# A helical minibinder against an Arsenophonus DUF4145 protein

The starting design was a 73-residue minibinder that lay across a largely helical face of the DUF4145 domain-containing protein from Arsenophonus apicola. Every structure and outcome here is a computational prediction, and none comes from an assay.

Target sequence: MTLPTEDMPEDVKVNYLEAASIYKKSPRGAAVLLRLALQKLCKHLGGDGDNINDDLKKLADKDILSKTLVKVADTIRITGNNAIHPGIIDDRDVDDIAIKLFDFLNIIVRQAITEPKEIKSLYDSK

Starting binder: SAAERVFDAFSDDPELYARVFDDPDEEALRRFLKFLKRFVRETGDPRLVDAAVNFYEAFRLFGGGDPDQALLQ

Binder helix 4 supplied most of the hydrophobic contact, setting F55, A58, F59, L61 and F62 against a target patch built around V32, L33 and L36. On its flanks, binder N54 hydrogen-bonded to target E18 and binder E57 paired with target K40. Helix 1 laid F7 over target I22 and S26, with D8 reaching target K25. From helix 2, Y17 hydrogen-bonded to target S26 and F21 covered target R28 and G29.

Each design added swaps to the baseline, the best binder so far, and they were carried forward only if predicted binding improved.

## Helix 4 and its flanking helices

With E57M/F62Y, the binder was predicted to bind less tightly. Methionine gave up the salt bridge to target K40 and only grazed L36. As the binder shifted, Y62 left target V32, I84 and H85 for R35, L36, I52 and a hydrogen bond with Q39, while binder L61 lost R35 and Q39. Either swap could have been responsible.

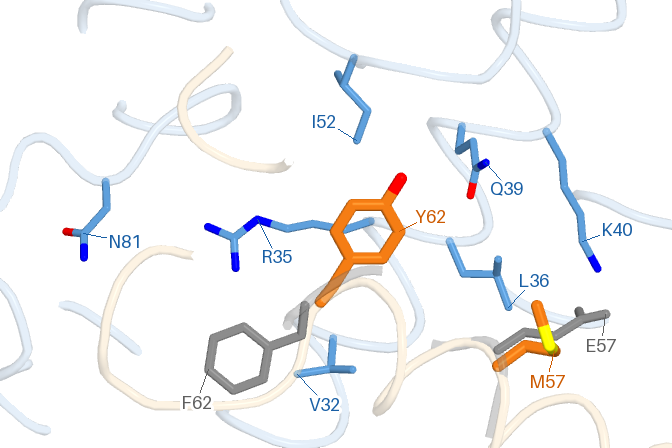
E57M and F62Y near target V32, R35, L36, Q39 and K40, with old side chains gray, new ones orange and target residues blue. Throughout, dashed lines are the polar contacts of just the one model drawn; the text counts only contacts that most of the models share.

I'd call F7I/E57R a heavy loser for predicted binding. Isoleucine kept the contacts with target I22 and S26, but R57 put a positive charge beside target K40, where glutamate had formed a salt bridge. Repulsion is a plausible contributor, though losing the ring at position 7 may also have mattered.

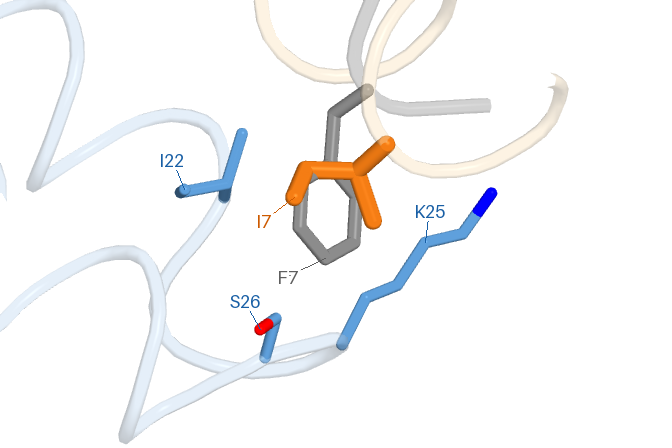
F7I beside target I22, K25 and S26.

For D22T/N54Y, computed affinity fell far below the baseline. Binder D22 had made a backbone hydrogen bond with target H85, and N54 had hydrogen-bonded to target E18. The variant could not be placed reliably, so I can only suspect that a bulky ring fitted poorly in the small amide's place.

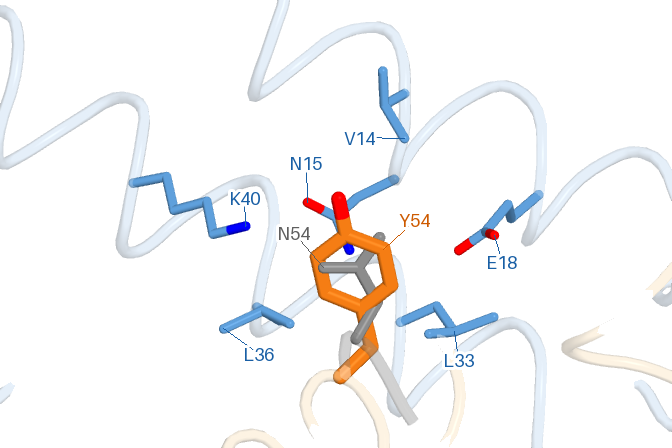
N54Y among target N15, E18, L33 and L36.

With A3Q/E4N, the modelled binder held the target much less tightly. Q3 still lay against target E18, but N4 merely brushed S21, where the longer glutamate had rested. The binder moved: its S1 took up a hydrogen bond with target E18, and its N54 switched from E18 to N15. Changes on helix 1 thus seemed to reach helix 4.

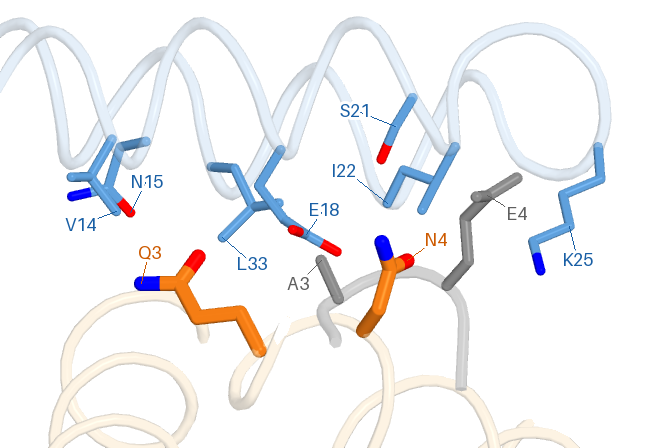
A3Q and E4N near target E18, S21 and I22.

A58S/F59Y came out a heavy loser in the prediction, with no trustworthy bound arrangement. Binder A58 had nestled among target V32, L33 and L36, and F59 had leaned on V32. Each swap brought a hydroxyl to this greasy patch, and burying one without a partner is generally costly.

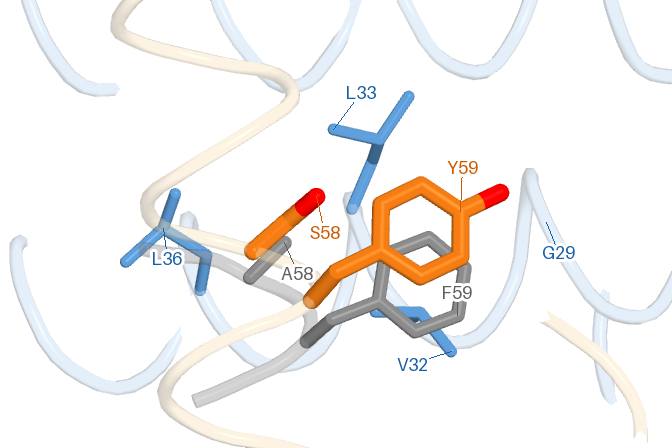
A58S and F59Y by target G29, V32, L33 and L36.

For P14E/F55L, predicted affinity rose above the baseline, and both swaps were kept. Position 14 made no lasting target contact before or after. Leucine retained target L33 but let go of I22. Meanwhile binder F7 reached target G29, and binder P24 and F62 met target P86, although the D22 backbone bond to H85 and the F62 contact with I84 disappeared. A smaller side chain at 55 may have let the binder settle differently, but an effect of P14E on helix 2 cannot be excluded.

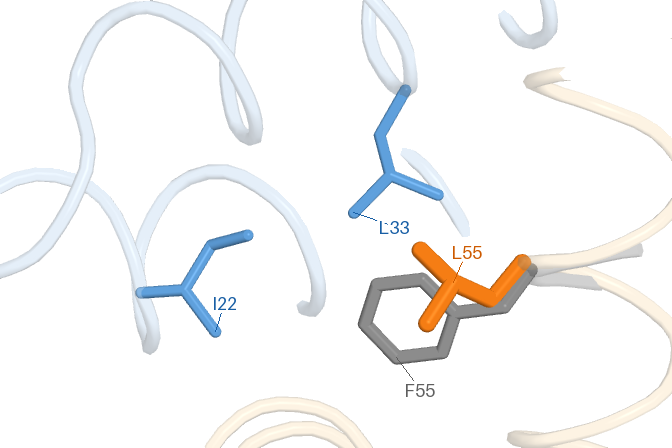
F55L next to target I22 and L33.

## Helix 1 and the periphery

With F7M/E57L added to this new baseline, the binder was predicted to bind far more weakly. The ring had spanned target I22, S26 and G29, whereas methionine reached only I22. L57 hardly met target L36, which glutamate had lain against. The binder slid, and its L61 came off target R35 and L36.

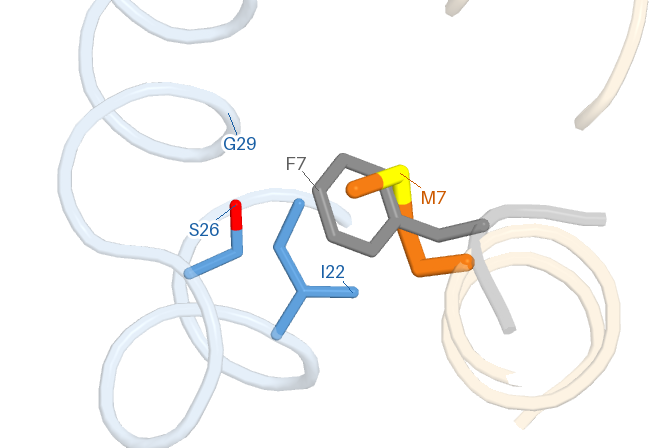
F7M with target I22, S26 and G29.

I'd count S1F/P67F as a big loser for modelled binding. F1 traded serine's hydrogen bond with target S21 for packing against L17 and S21. F67 reached target R35, I52, I78 and T79, where proline had made no steady contact. But the binder moved, pulling its L61 from target R35 and L36 and its P24 from target P86, so the new contacts apparently did not pay for the old.

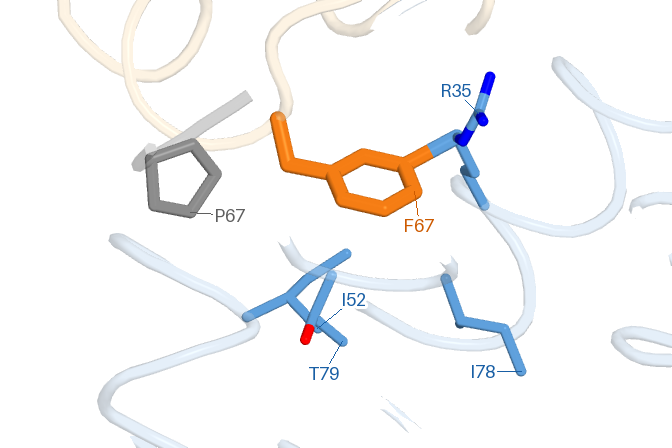
P67F near target R35, I52, I78 and T79, with the old binder laid onto the new pose.

Expected affinity dropped steeply with F7M/D66L. This time methionine kept target I22 and S26 but again missed G29, while L66 found target I89 from a previously unengaged loop position. In the altered pose, binder F59 left target V32, and L61 left R35 and L36. The result was consistent with position 7 preferring a ring, although methionine was never tried alone.

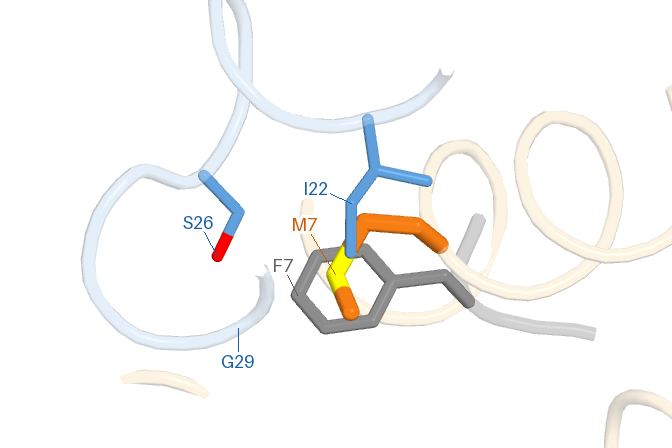
F7M against target I22, S26 and G29.

With A51G/D68L, the binder looked much weaker in the model. Glycine lost alanine's faint touch on target E18, and L68 picked up target R77, where aspartate had had no regular partner. Once more the binder shifted and its L61 left target R35 and L36. Glycine may also have loosened helix 4, as it often does in helices.

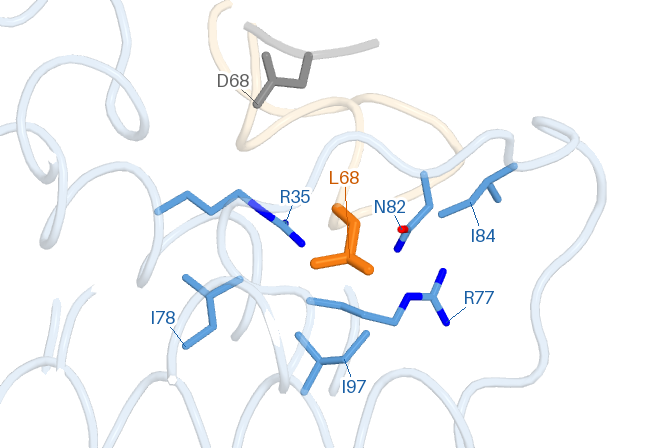
D68L near target R77, I78 and N82, with the old binder laid onto the new pose.

## The end of helix 4 and the target's H85 loop

I'd call F59M/L61N a major loser for predicted binding. M59 still touched target V32. N61 kept target L36 and hydrogen-bonded to Q39, but lost R35, and binder L55 came off target L33. Even with binder E57 pairing with target K40, the polar gains seemed a poor exchange for hydrophobic packing.

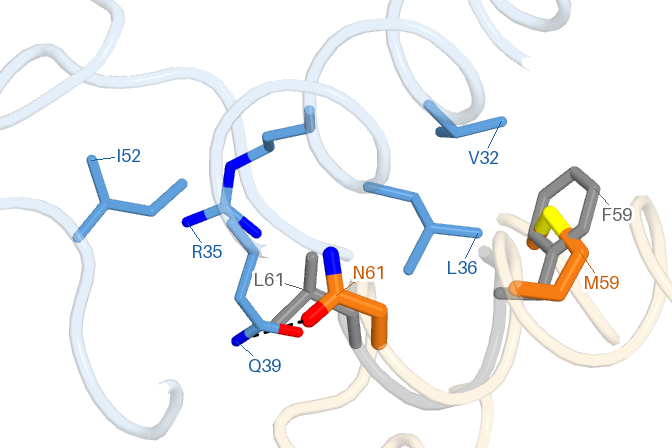
F59M and L61N beside target V32, R35, L36 and Q39.

Computed affinity declined sharply for D22E/L61V. Aspartate had only skimmed target P86 and G87, and glutamate found no steady partner. Valine, shorter than leucine, lost target R35 and L36 and scarcely reached Q39. As the binder repositioned, its F62 moved onto those residues and abandoned target H85 and P86, perhaps filling the space leucine had left.

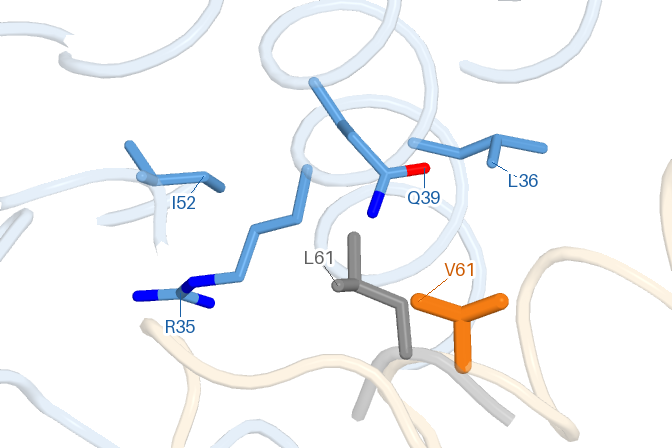
L61V facing target R35, L36, Q39 and I52.

With A3Y/F62V, the binder was expected to bind far less tightly, and no dependable pose emerged. Binder A3 had sat against target E18, and F62 had bridged target V32, H85 and P86. Crowding at the first site or a gap at the second would be a reasonable guess.

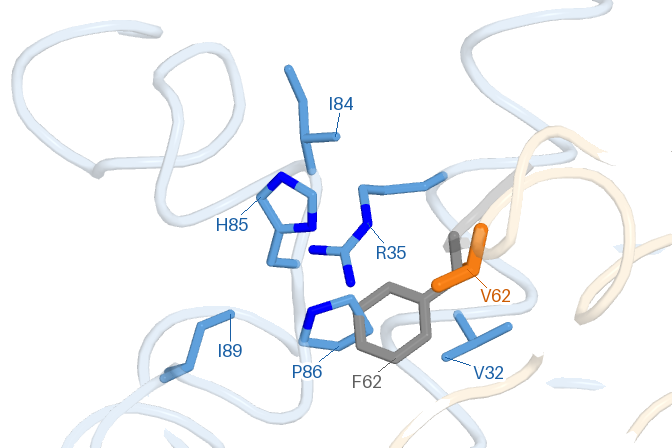
F62V near target V32, I84, H85 and P86.

P24A/F62L was a loser in the prediction, though a less severe one. Alanine dropped proline's contact with target P86. L62 kept target H85 and gained I84 and N81, including a backbone hydrogen bond to N81, but released V32 and P86. Leucine seemed able to engage the loop without tying it to the helical patch as the ring had.

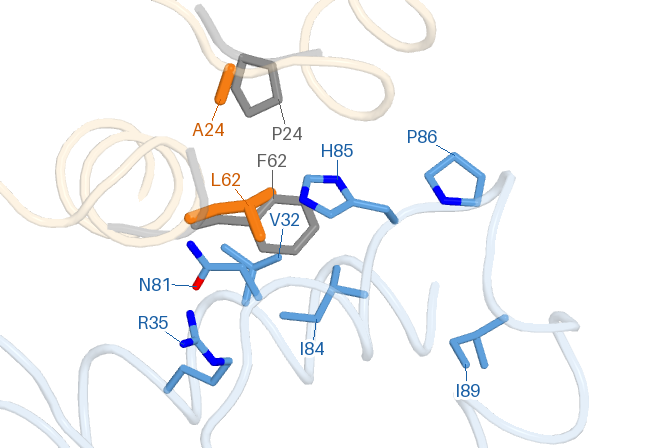
P24A and F62L with target V32, N81, I84, H85 and P86.

## The central patch and its rim

Predicted affinity fell a long way with L55G/E57R, and the binder could not be positioned with confidence. Glycine removed the side chain that had met target L33, while arginine replaced the glutamate lying against L36, near K40. A cavity, a floppier helix and charge repulsion could each have contributed.

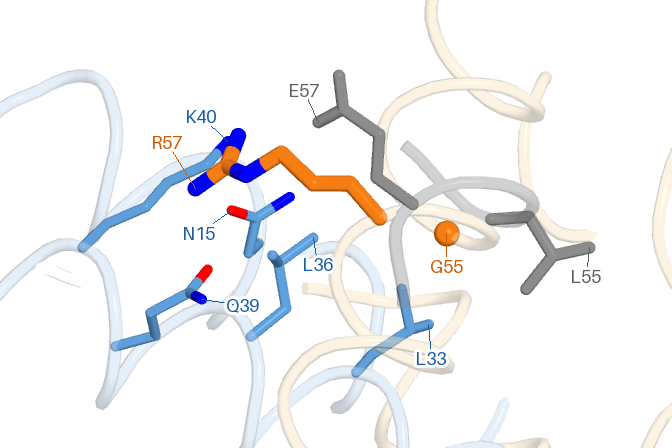
L55G and E57R near target L33, L36 and K40, with the variant laid onto the earlier design's pose.

With F21Y/N54L, modelled binding was much weaker, again without a credible pose. Binder F21 had lain against target R28 and G29, possibly leaving little room for a hydroxyl. Leucine could not reproduce the N54 side chain's hydrogen bonding at target E18, a role also disturbed in the earlier design containing N54Y.

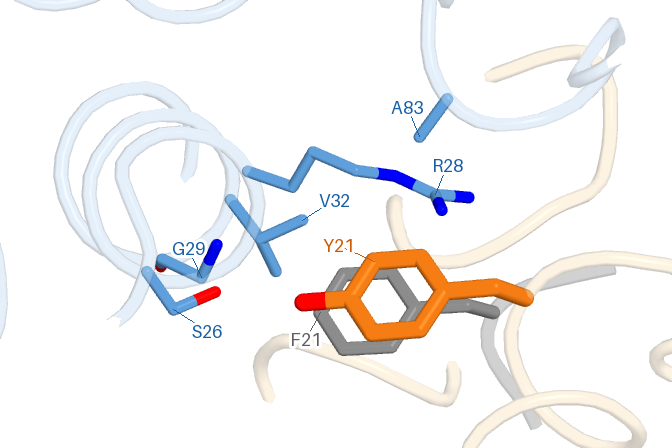
F21Y by target S26, R28, G29 and V32.

I'd call E4R/L61E a large loser for computed binding. R4 preserved the contact with target S21. E61 hydrogen-bonded to target Q39 but no longer lay against R35 or L36, and the displaced binder lost the contact between its A58 and target V32. As with asparagine, a bond to Q39 did not appear to replace leucine's packing.

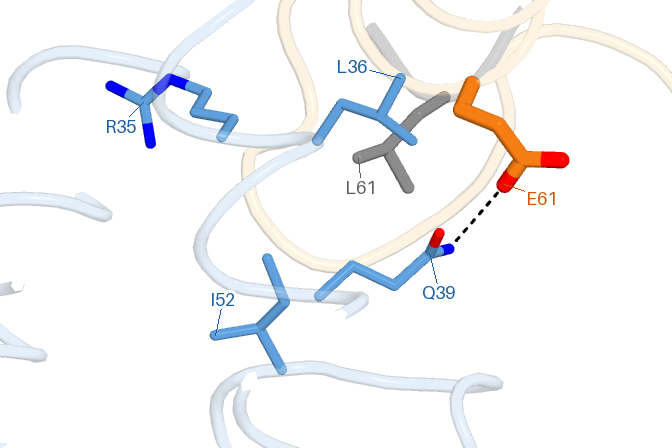
L61E beside target R35, L36, Q39 and I52.

For F7Y/F62Y, predicted affinity improved on the baseline, and both swaps were kept. Y7 preserved the ring's contacts with target I22, S26 and G29 and added a hydrogen bond to S26. Y62 held target V32, H85 and P86 and extended to I84 and I89, while binder F21 lost target G29. Alongside E57M, the same F62Y swap had turned toward target Q39 in a design predicted to be weaker. Its value may therefore depend on context, and neither tyrosine can take sole credit.

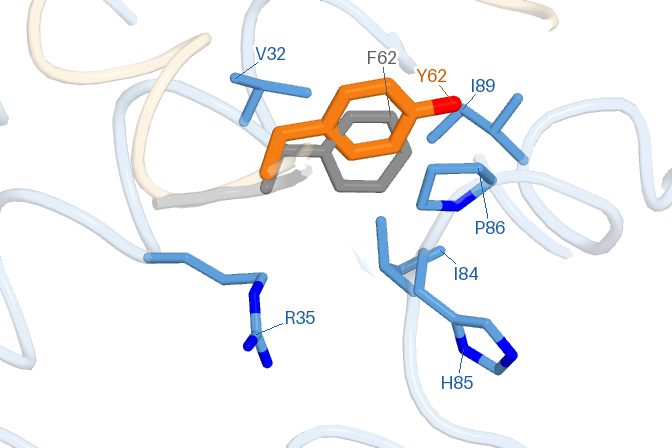
F62Y against target V32, I84, H85, P86 and I89.

## What the target wants

The best design carried F7Y/P14E/F55L/F62Y. It was predicted to bind far better than the start, with a confidently modelled interface.

Final binder: SAAERVYDAFSDDEELYARVFDDPDEEALRRFLKFLKRFVRETGDPRLVDAAVNLYEAFRLYGGGDPDQALLQ

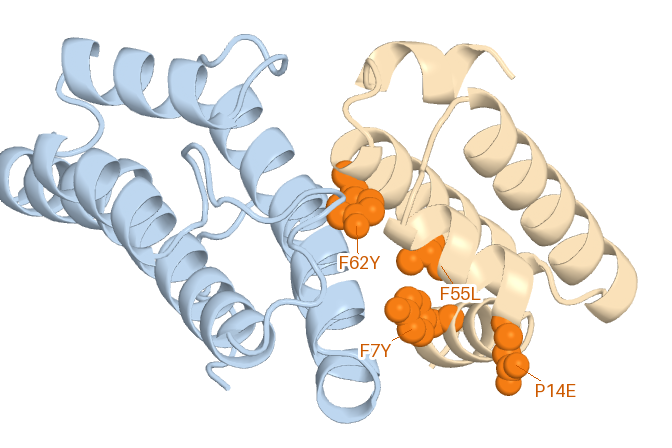
The final complex, with the target pale blue, the binder pale orange and side chains that differ from the start as orange spheres.

Because swaps always came in pairs, the preferences at single positions are inferences. The predictions favored a nonpolar face on binder helix 4 over target V32, L33 and L36: leucine at 55, a small alanine at 58, phenylalanine at 59, and leucine at 61 reaching target R35 and Q39. They also favored aromatic rings on either side, with Y7 over target I22, S26 and G29, Y62 linking target V32 to the H85 loop, and F21 against target R28. Around the rim, the best design kept binder N54 at target E18, E57 at K40, D8 at K25 and P24 at P86.

The predictions disfavored designs with polar or shorter side chains at binder position 61, nonaromatic ones at 7 or 62, glycine in helix 4, or arginine near target K40. Extra hydrophobic residues at binder positions 66 to 68 found new contacts, but always in designs that shifted, pulled L61 off target R35 and L36, and were predicted to bind much more weakly.